Designing a minibinder for a glyoxalase-family protein

The target is a glyoxalase/fosfomycin resistance/dioxygenase domain-containing protein from Natrialba chahannaoensis.

Target sequence: MVDSVKETVAFYEAHFGFEVTMAVPASEDNIRTNLETDEEIVYTLLERDGVEIMFQEAESLRSDVPAFSDSAVGGSVCLYIEVEDIEAFYESLADDVEVVTELNTTWYGMTECYVRDINGYILGFAEETQ

Starting binder: GRRPKFYRLTVTFPYTHRDEPFIVAYEQRRDPRDDDVRNVDRSFIIQWGDRVFYRSLKEGDIPVRFRTPKEMIDRLERELDEILRLYR

In silico complex, binder last:
């Protein structure tokens, strides 16, 4: 759930290397593989290395899934991504990405960091410590 | 230079179904040694109180893939209904 699909895509492409594989405009008449349109996009599917994220504009999602009618953008949902070479990944993060928790090693055997996306969602990035 | 690969992505969210509170994790997992990016295992990890259920999202040998949040939620609700039927 997001306020702007296009802004969310730009953030995830720039900072986390995702690519758009599907986009649906508000008209819902034309499924696209890119965001090269003046129309508002209400849904997108992003992909990196085979794993996928779905983003949908808030009112569109609430209409499709009534169970989310009372859900807020940026709340309740947590993403956790395991990456190859967490140290290289962390080093590559742009200075304007909000780091919530700096890179550290945990009691459960993960080396991880947490950042906040443009919508307020918390993303964890991690690798097994060994 | 080569960029770090992502090999597991988990989205965790609360979900209330038939007045029962669940914590749901949708997990996508691949082998970092496997170059075929289409080999991704998908599952729900469902917490209901102190019980945890693992639900693989394959139909036989064919992986299940969701293209929209509604498709995922529709499948999730079927899995939750079965859990409620068997373990209530």
């Amino acid at each position: 759930m997001v306020d702007s699909v296009k802004e969310t895509v730009a953030f995830y492409e720039a900072h986390f290397g995702f690519e758009v594989t599907m986009a649906v405009p508000a008209s819902e008449d034309n499924i696209r593989t890119n965001l090269e349109t003046d129309e508002e996009i209400v849904y997108t599917l992003l992909e990196r290395d085979g794993v996928e994220i779905m983003f949908q504009e808030a009112e569109s999602l609430r209409s499709d899934v009534p169970a989310f009618s009372d859900s807020a953008v940026g709340g309740s949902v947590c993403l956790y991504i395991e990456v190859e070479d967490i140290e290289a990944f962390y080093e590559s993060l742009a200075d304007d990405v909000e780091v919530v928790t700096e890179l550290n090693t945990t009691w459960y055997g993960m080396t991880e960091c947490y950042v906040r996306d443009i919508n307020g969602y918390i993303l964890g990035f991690a690798e097994e410590t060994q | 230079g080569r960029r770090p690969k992502f090999y597991r992505l988990t989205v965790t969210f609360p979900y209330t179904h038939r007045d029962e509170p669940f914590i749901v994790a949708y997990e996508q997992r691949r082998d970092p040694r496997d170059d075929d990016v289409r080999n991704v295992d998908r599952s729900f990890i469902i917490q209901w109180g102190d019980r945890v259920f693992y639900r693989s999202l394959k139909e036989g040998d064919i992986p299940v893939r969701f293209r929209t949040p509604k498709e995922m939620i529709d499948r999730l609700e079927r899995e939750l209904d079965e859990i409620l039927r068997l373990y209530r």

Every structure here is computed rather than measured, so each effect on binding is a prediction.

Step 1. Problem: The starting binder is our baseline. Its strand residue Arg8 makes a salt bridge and a backbone hydrogen bond with target Glu82, and its loop residue Val40 touches target Gly50. Is R8G/V40I expected to enhance or reduce affinity? Solution: Neither, so the baseline stands. Gly8 keeps the backbone bond, and Ile40 also reaches target Val51. Binder Arg29 now pairs with Glu82, perhaps replacing the lost bridge.

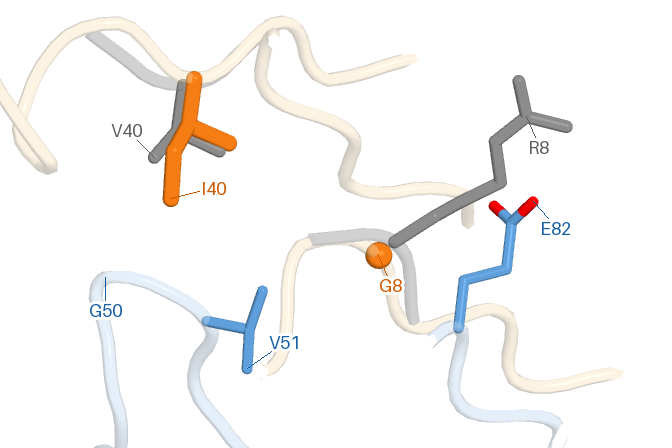
R8G/V40I beside target Gly50, Val51 and Glu82, with old side chains gray, new ones orange and target residues blue. Here and below, any dashes link polar atoms that lie close in one sampled model; the text counts only contacts that most of the models share.

Step 2. Problem: Binder Arg2 forms a salt bridge with target Glu84, Lys5 lies against target Asp49 and Glu84, and Gln28 hydrogen-bonds to the backbone of target Glu52. Does R2E/K5S/Q28H sacrifice binding strength? Solution: Yes, predicted strength falls, and the edits are dropped. Glu2 finds no steady partner, Ser5 leaves Asp49, and His28 lacks the hydrogen bond. Removing positive charge near acidic residues may contribute.

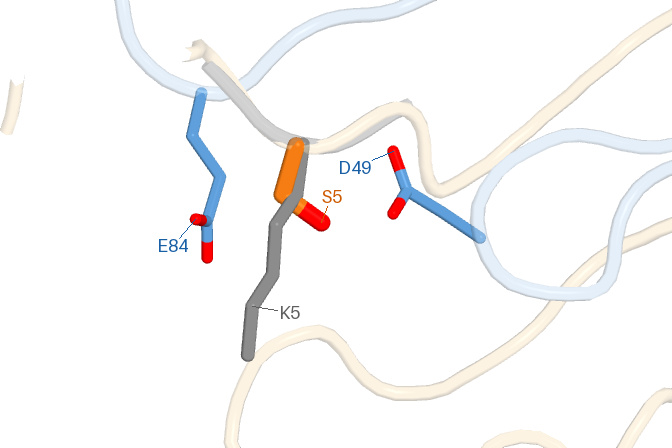
K5S beside target Asp49 and Glu84.

Step 3. Problem: Binder Thr10 pairs backbone to backbone with target Tyr80, while helix residue Lys70 grazes target Asp64 and Val65. How does T10Q/K70R change binding? Solution: Predicted binding stays about level, and the baseline stays too. Both new residues repeat the old contacts, plausibly because one works through its backbone and the other is peripheral.

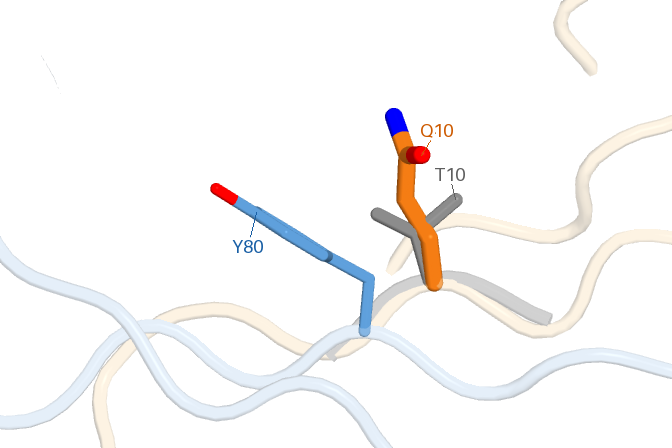
T10Q beside target Tyr80.

Step 4. Problem: Binder Pro4 rests on target Phe89, Lys5 touches target Asp49 and Glu84, and Met72 meets target Met54. Does P4T/K5H/M72F disrupt association? Solution: Yes, modelled association suffers, so we discard it. Thr4 and Phe72 keep those partners, but His5 loses Asp49 and a hydrogen bond to Glu84. As in step 2, position 5 may miss a long, positive side chain, though neither step isolates it.

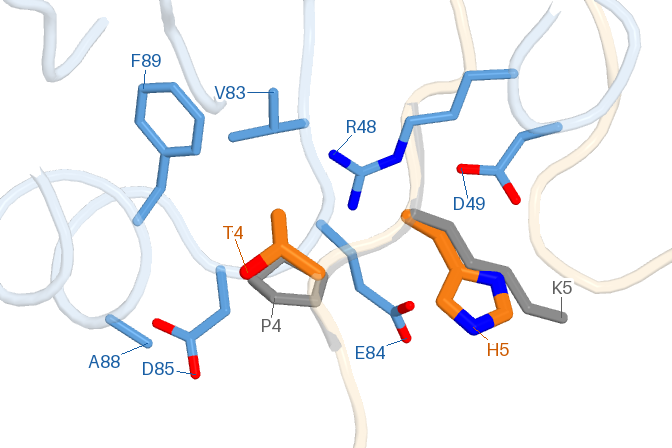
P4T/K5H near target Arg48, Asp49, Glu84, Asp85 and Phe89.

Step 5. Problem: Binder Lys5 sits by target Asp49 and Glu84, and Arg8 bridges to target Glu82. Would K5R/R8G tighten or loosen the grip? Solution: Neither, by prediction, and the baseline is unchanged. Arg5 preserves the lysine's contacts. Binder Arg29 again takes up Glu82, which may explain why Arg8 seems dispensable.

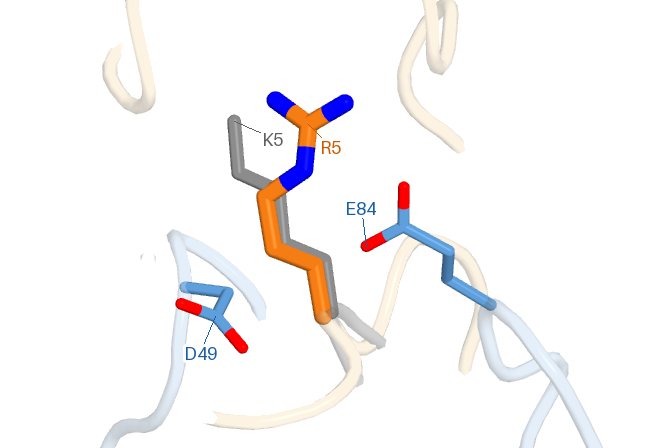
K5R beside target Asp49 and Glu84.

Step 6. Problem: Binder Tyr7 lies along target Glu82, Val83 and Glu84, and Arg30 hydrogen-bonds to the backbone of target Asp49. Does Y7F/R30K leave binding intact? Solution: Yes, it is predicted to be essentially untouched, and we keep the baseline. Phe7 covers the same residues, suggesting the hydroxyl adds little. Lys30 still touches Asp49, without the hydrogen bond.

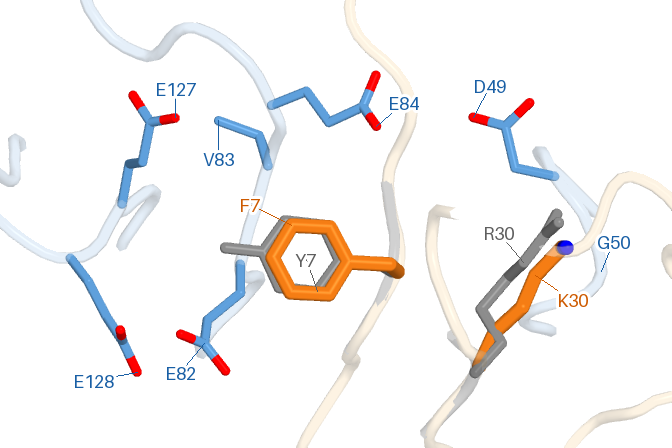
Y7F/R30K near target Asp49, Glu82, Val83 and Glu84.

Step 7. Problem: Binder Lys5 contacts target Asp49 and Glu84, loop residue Glu59 has no steady partner, and helix residue Ile73 meets target Val65 and Phe68. Is K5R/E59D/I73V expected to enhance or reduce affinity? Solution: It is expected to enhance it, and this becomes the baseline. Arg5 adds a salt bridge to Glu84, Val73 keeps both hydrophobic partners, Asp59 stays free, and binder Val11 now touches target Leu79. The bridge may help, but K5R brings neither bridge nor gain in step 5, so credit stays with the trio.

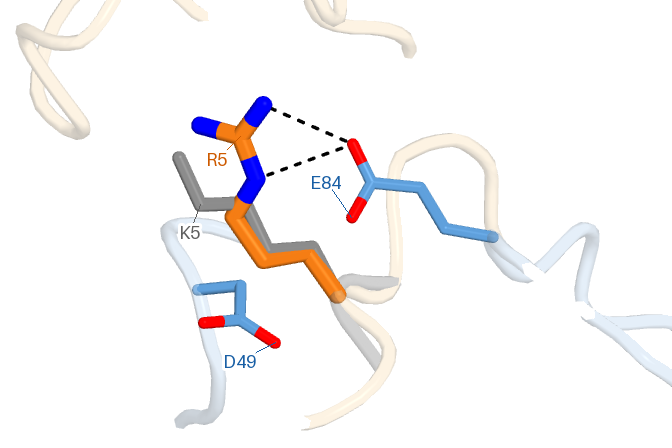
K5R with target Asp49 and Glu84.

Step 8. Problem: Binder Arg5 bridges to target Glu84, and Val40 touches target Gly50. Binder Phe6 nestles among target Phe18, Arg48, Ile81, Val83, Phe89 and Phe125. Does R5F/F6Q/V40H sacrifice binding strength? Solution: Yes, the predicted loss is large, and we reject it. The loop rearranges: Phe5 takes over only part of the pocket, Gln6 leaves its hydrophobic residues, and the Glu84 bridge disappears. His40 adds target Val51. A poorly filled pocket is a likely cause.

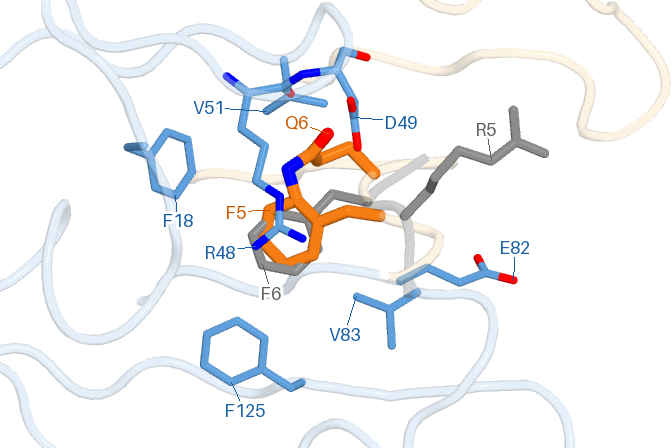
R5F/F6Q among target Phe18, Arg48, Glu82, Val83 and Phe125.

Step 9. Problem: In the binder's loops, Val37 touches target Asp49 and Thr68 touches target Tyr43. How does V37T/T68S change binding? Solution: Predicted binding is much the same, so neither edit is kept. Thr37, similar in shape to valine, stays on Asp49, while Ser68 only brushes target Tyr43 and Met54. These contacts appear forgiving.

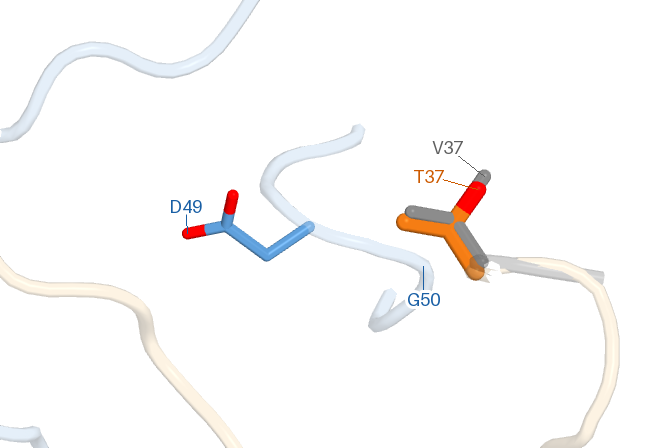
V37T beside target Asp49 and Gly50.

Step 10. Problem: In this baseline, binder Arg2 has no steady partner, and Thr68 rests on target Tyr43. Does R2P/T68S disrupt association? Solution: No, modelled association improves, and both edits enter the baseline. Pro2 has no steady partner either, and Ser68 again brushes target Tyr43 and Met54, so contacts do not explain the gain. Step 9 hints that Pro2 matters more, perhaps by stiffening the terminus.

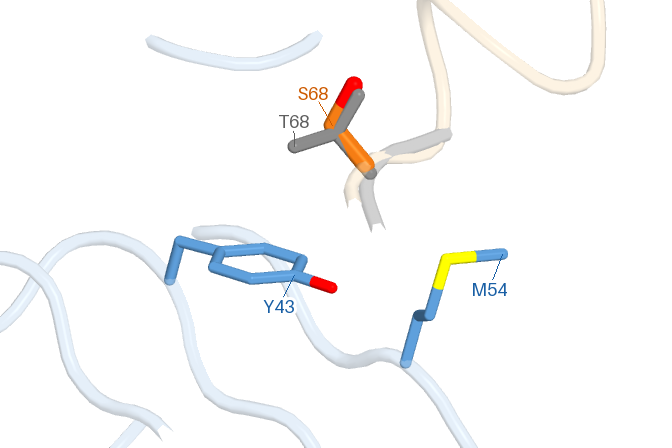
T68S beside target Tyr43 and Met54.

Step 11. Problem: Binder Arg3 lies against target Arg48 despite their like charges, Phe13 skims target Ser76 and Val77, and Arg42 bridges to target Glu52. Would R3Y/F13I/R42Q tighten or loosen the grip? Solution: It is predicted to loosen it greatly, and the baseline holds. Tyr3 removes the charge clash and Ile13 settles on Val77, but Gln42 has no steady partner, and binder Arg5 loses a hydrogen bond to target Glu84. The missing Glu52 bridge is one plausible cause.

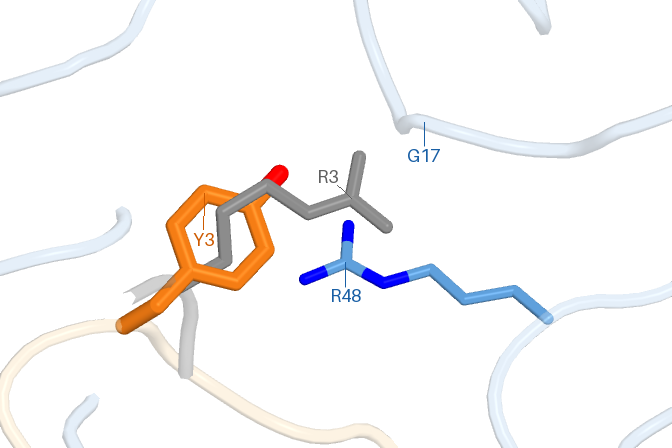
R3Y beside target Gly17 and Arg48.

Step 12. Problem: Binder Phe6 fills the hydrophobic pocket, Leu9 sits on target Val51, Ile53 and Ile81, and Pro14 meets target Ser76. Does F6E/L9F/P14Y leave binding intact? Solution: No, predicted binding is severely impaired, and we discard it. No reliable pose emerges, so the new contacts are unknown. Burying a carboxylate at position 6 should be costly, and the two larger rings may crowd the strand.

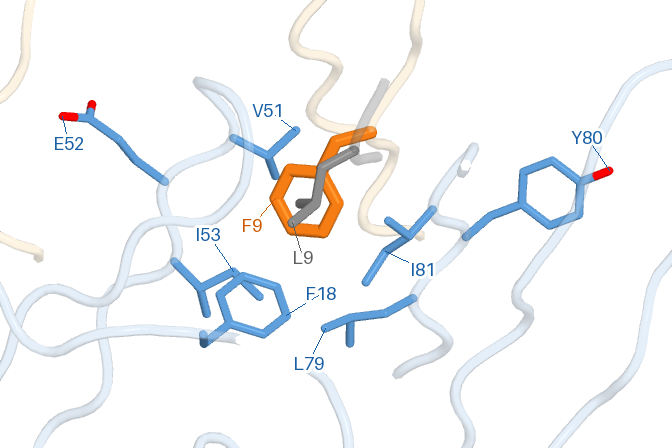
L9F among target Phe18, Val51, Ile53, Leu79 and Ile81.

Step 13. Problem: Binder Tyr15 leans on target Ala67 and Phe68, Val40 touches target Gly50, and Ser68 grazes target Tyr43 and Met54. Is Y15M/V40I/S68G expected to enhance or reduce affinity? Solution: It is expected to reduce it sharply, so the baseline remains. The binder's placement becomes uncertain. Since V40I is tolerated in step 1, suspicion falls on the lost ring at 15 or a more flexible backbone at 68.

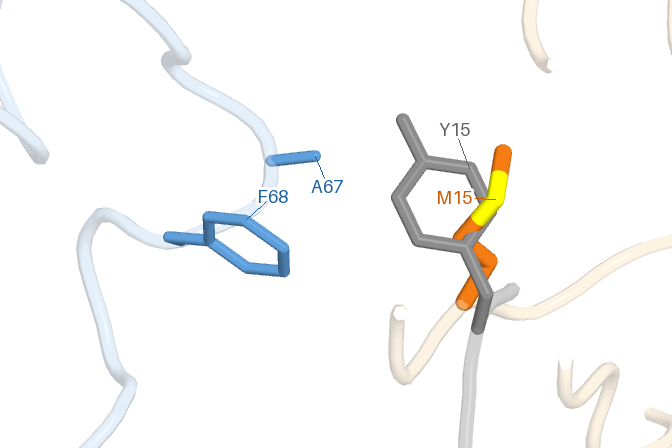
Y15M laid onto the baseline's pose, beside target Ala67 and Phe68.

Step 14. Problem: Binder Val37 touches target Asp49, while loop residue Pro63 has no steady partner. Does V37T/P63R sacrifice binding strength? Solution: No, predicted strength is preserved, though without a gain the baseline stays. Thr37 keeps its contact and Arg63 finds none, so the interface probably changes little.

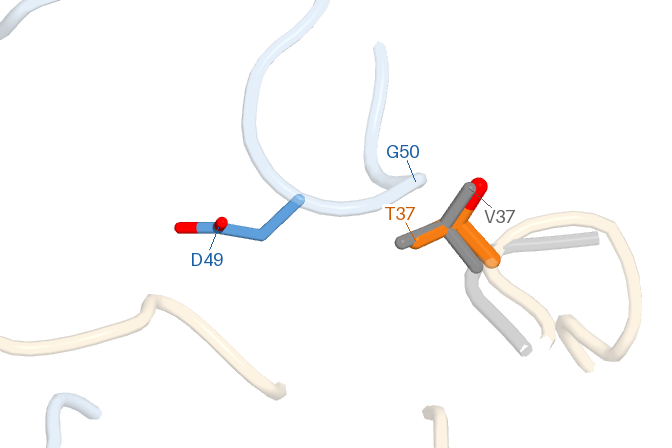
V37T next to target Asp49 and Gly50.

Step 15. Problem: Binder Pro4 rests on target Asp85 and Phe89, Gln28 touches target Val51 and hydrogen-bonds to target Glu52, and Val37 meets target Asp49. How does P4F/Q28M/V37A change binding? Solution: It erodes predicted binding heavily and is set aside. Phe4 presses on target Arg48, Val83 and Phe89, while binder Phe6 loses Phe89 and Arg5 loses its bridge to target Glu84. Met28 lacks the hydrogen bond, and Ala37 keeps its contact. The added ring may displace its neighbors.

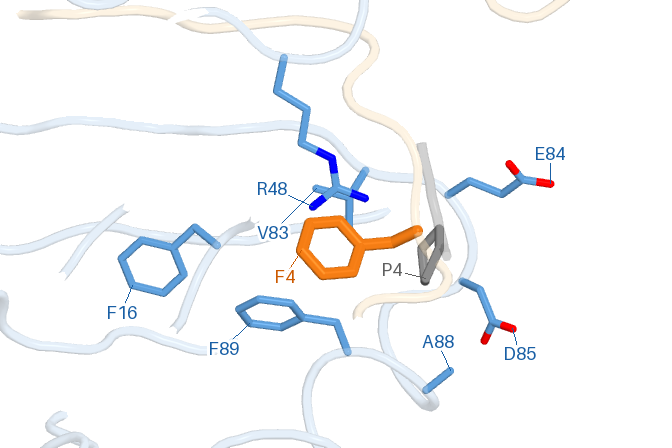
P4F among target Arg48, Val83, Glu84, Asp85 and Phe89.

Step 16. Problem: Binder Tyr7 covers target Glu82, Val83 and Glu84, Val37 touches target Asp49, and Arg42 bridges to target Glu52. Does Y7D/V37R/R42A disrupt association? Solution: Yes, modelled association weakens, and the edits are dropped. Asp7 brings negative charge close to Glu84, which loses its bridge to binder Arg5. Ala42 leaves Glu52, and Arg37 hardly reaches Asp49. Repulsion and lost charge pairs probably combine.

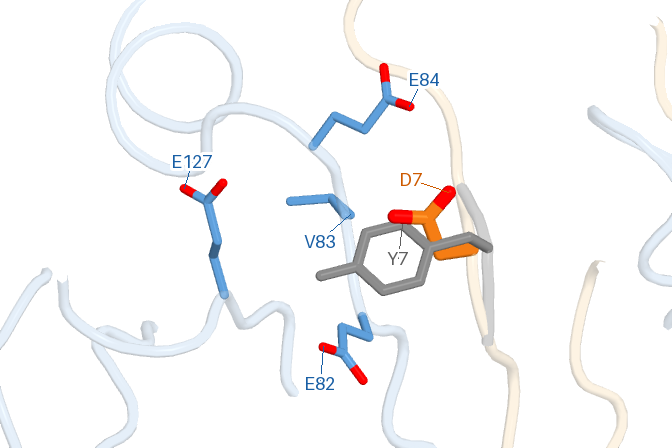
Y7D beside target Glu82, Val83 and Glu84.

Step 17. Problem: Binder Phe6 occupies the pocket beside target Arg48, Gln28 bonds to target Glu52, and Val40 touches target Gly50. Would F6R/Q28Y/V40T tighten or loosen the grip? Solution: It is predicted to loosen it drastically, so we retain the baseline. No trustworthy pose is found. Arginine probably suits neither the hydrophobic pocket nor the charge of Arg48, though the other edits may share the blame.

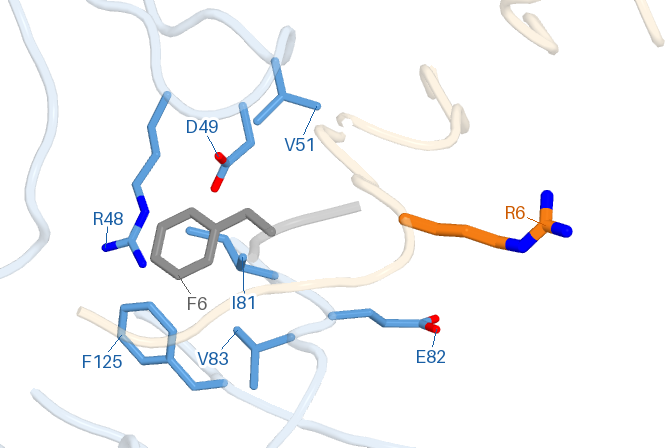
F6R laid onto the baseline's pose, near target Arg48, Ile81, Val83 and Phe125.

The best design is that of step 10, which carries R2P/K5R/E59D/T68S/I73V and has a confidently modelled interface.

Final binder: GPRPRFYRLTVTFPYTHRDEPFIVAYEQRRDPRDDDVRNVDRSFIIQWGDRVFYRSLKDGDIPVRFRSPKEMVDRLERELDEILRLYR

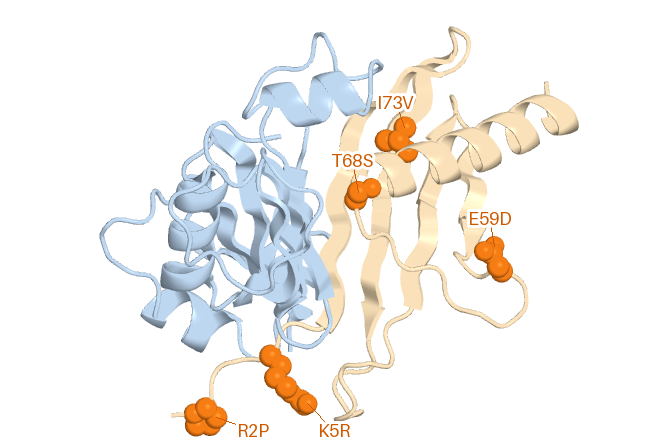
The final complex, with the target pale blue, the binder pale orange and side chains that differ from the start as orange spheres.

What does this target want? Since edits always come in groups, the advice for any one position is an inference. The predictions favor a binder strand whose backbone pairs with target Cys78, Tyr80 and Glu82, anchored by Phe6 in the pocket of target Phe18, Ile81, Val83, Phe89 and Phe125. They favor hydrophobic support from binder Leu9, Tyr15, Pro69 and Val73, a compact proline at 4, and an aromatic ring at 7. For the target's acidic residues, they favor a long positive side chain at 5 facing Glu84, with Arg42 and the hydrogen-bonding Gln28 facing Glu52.

Binder positions 8, 10 and 37 appear more tolerant. The predictions argue against polar or charged residues at 6, an acid at 7, a bulky ring at 4, and removing the positive charge at 5 or 42.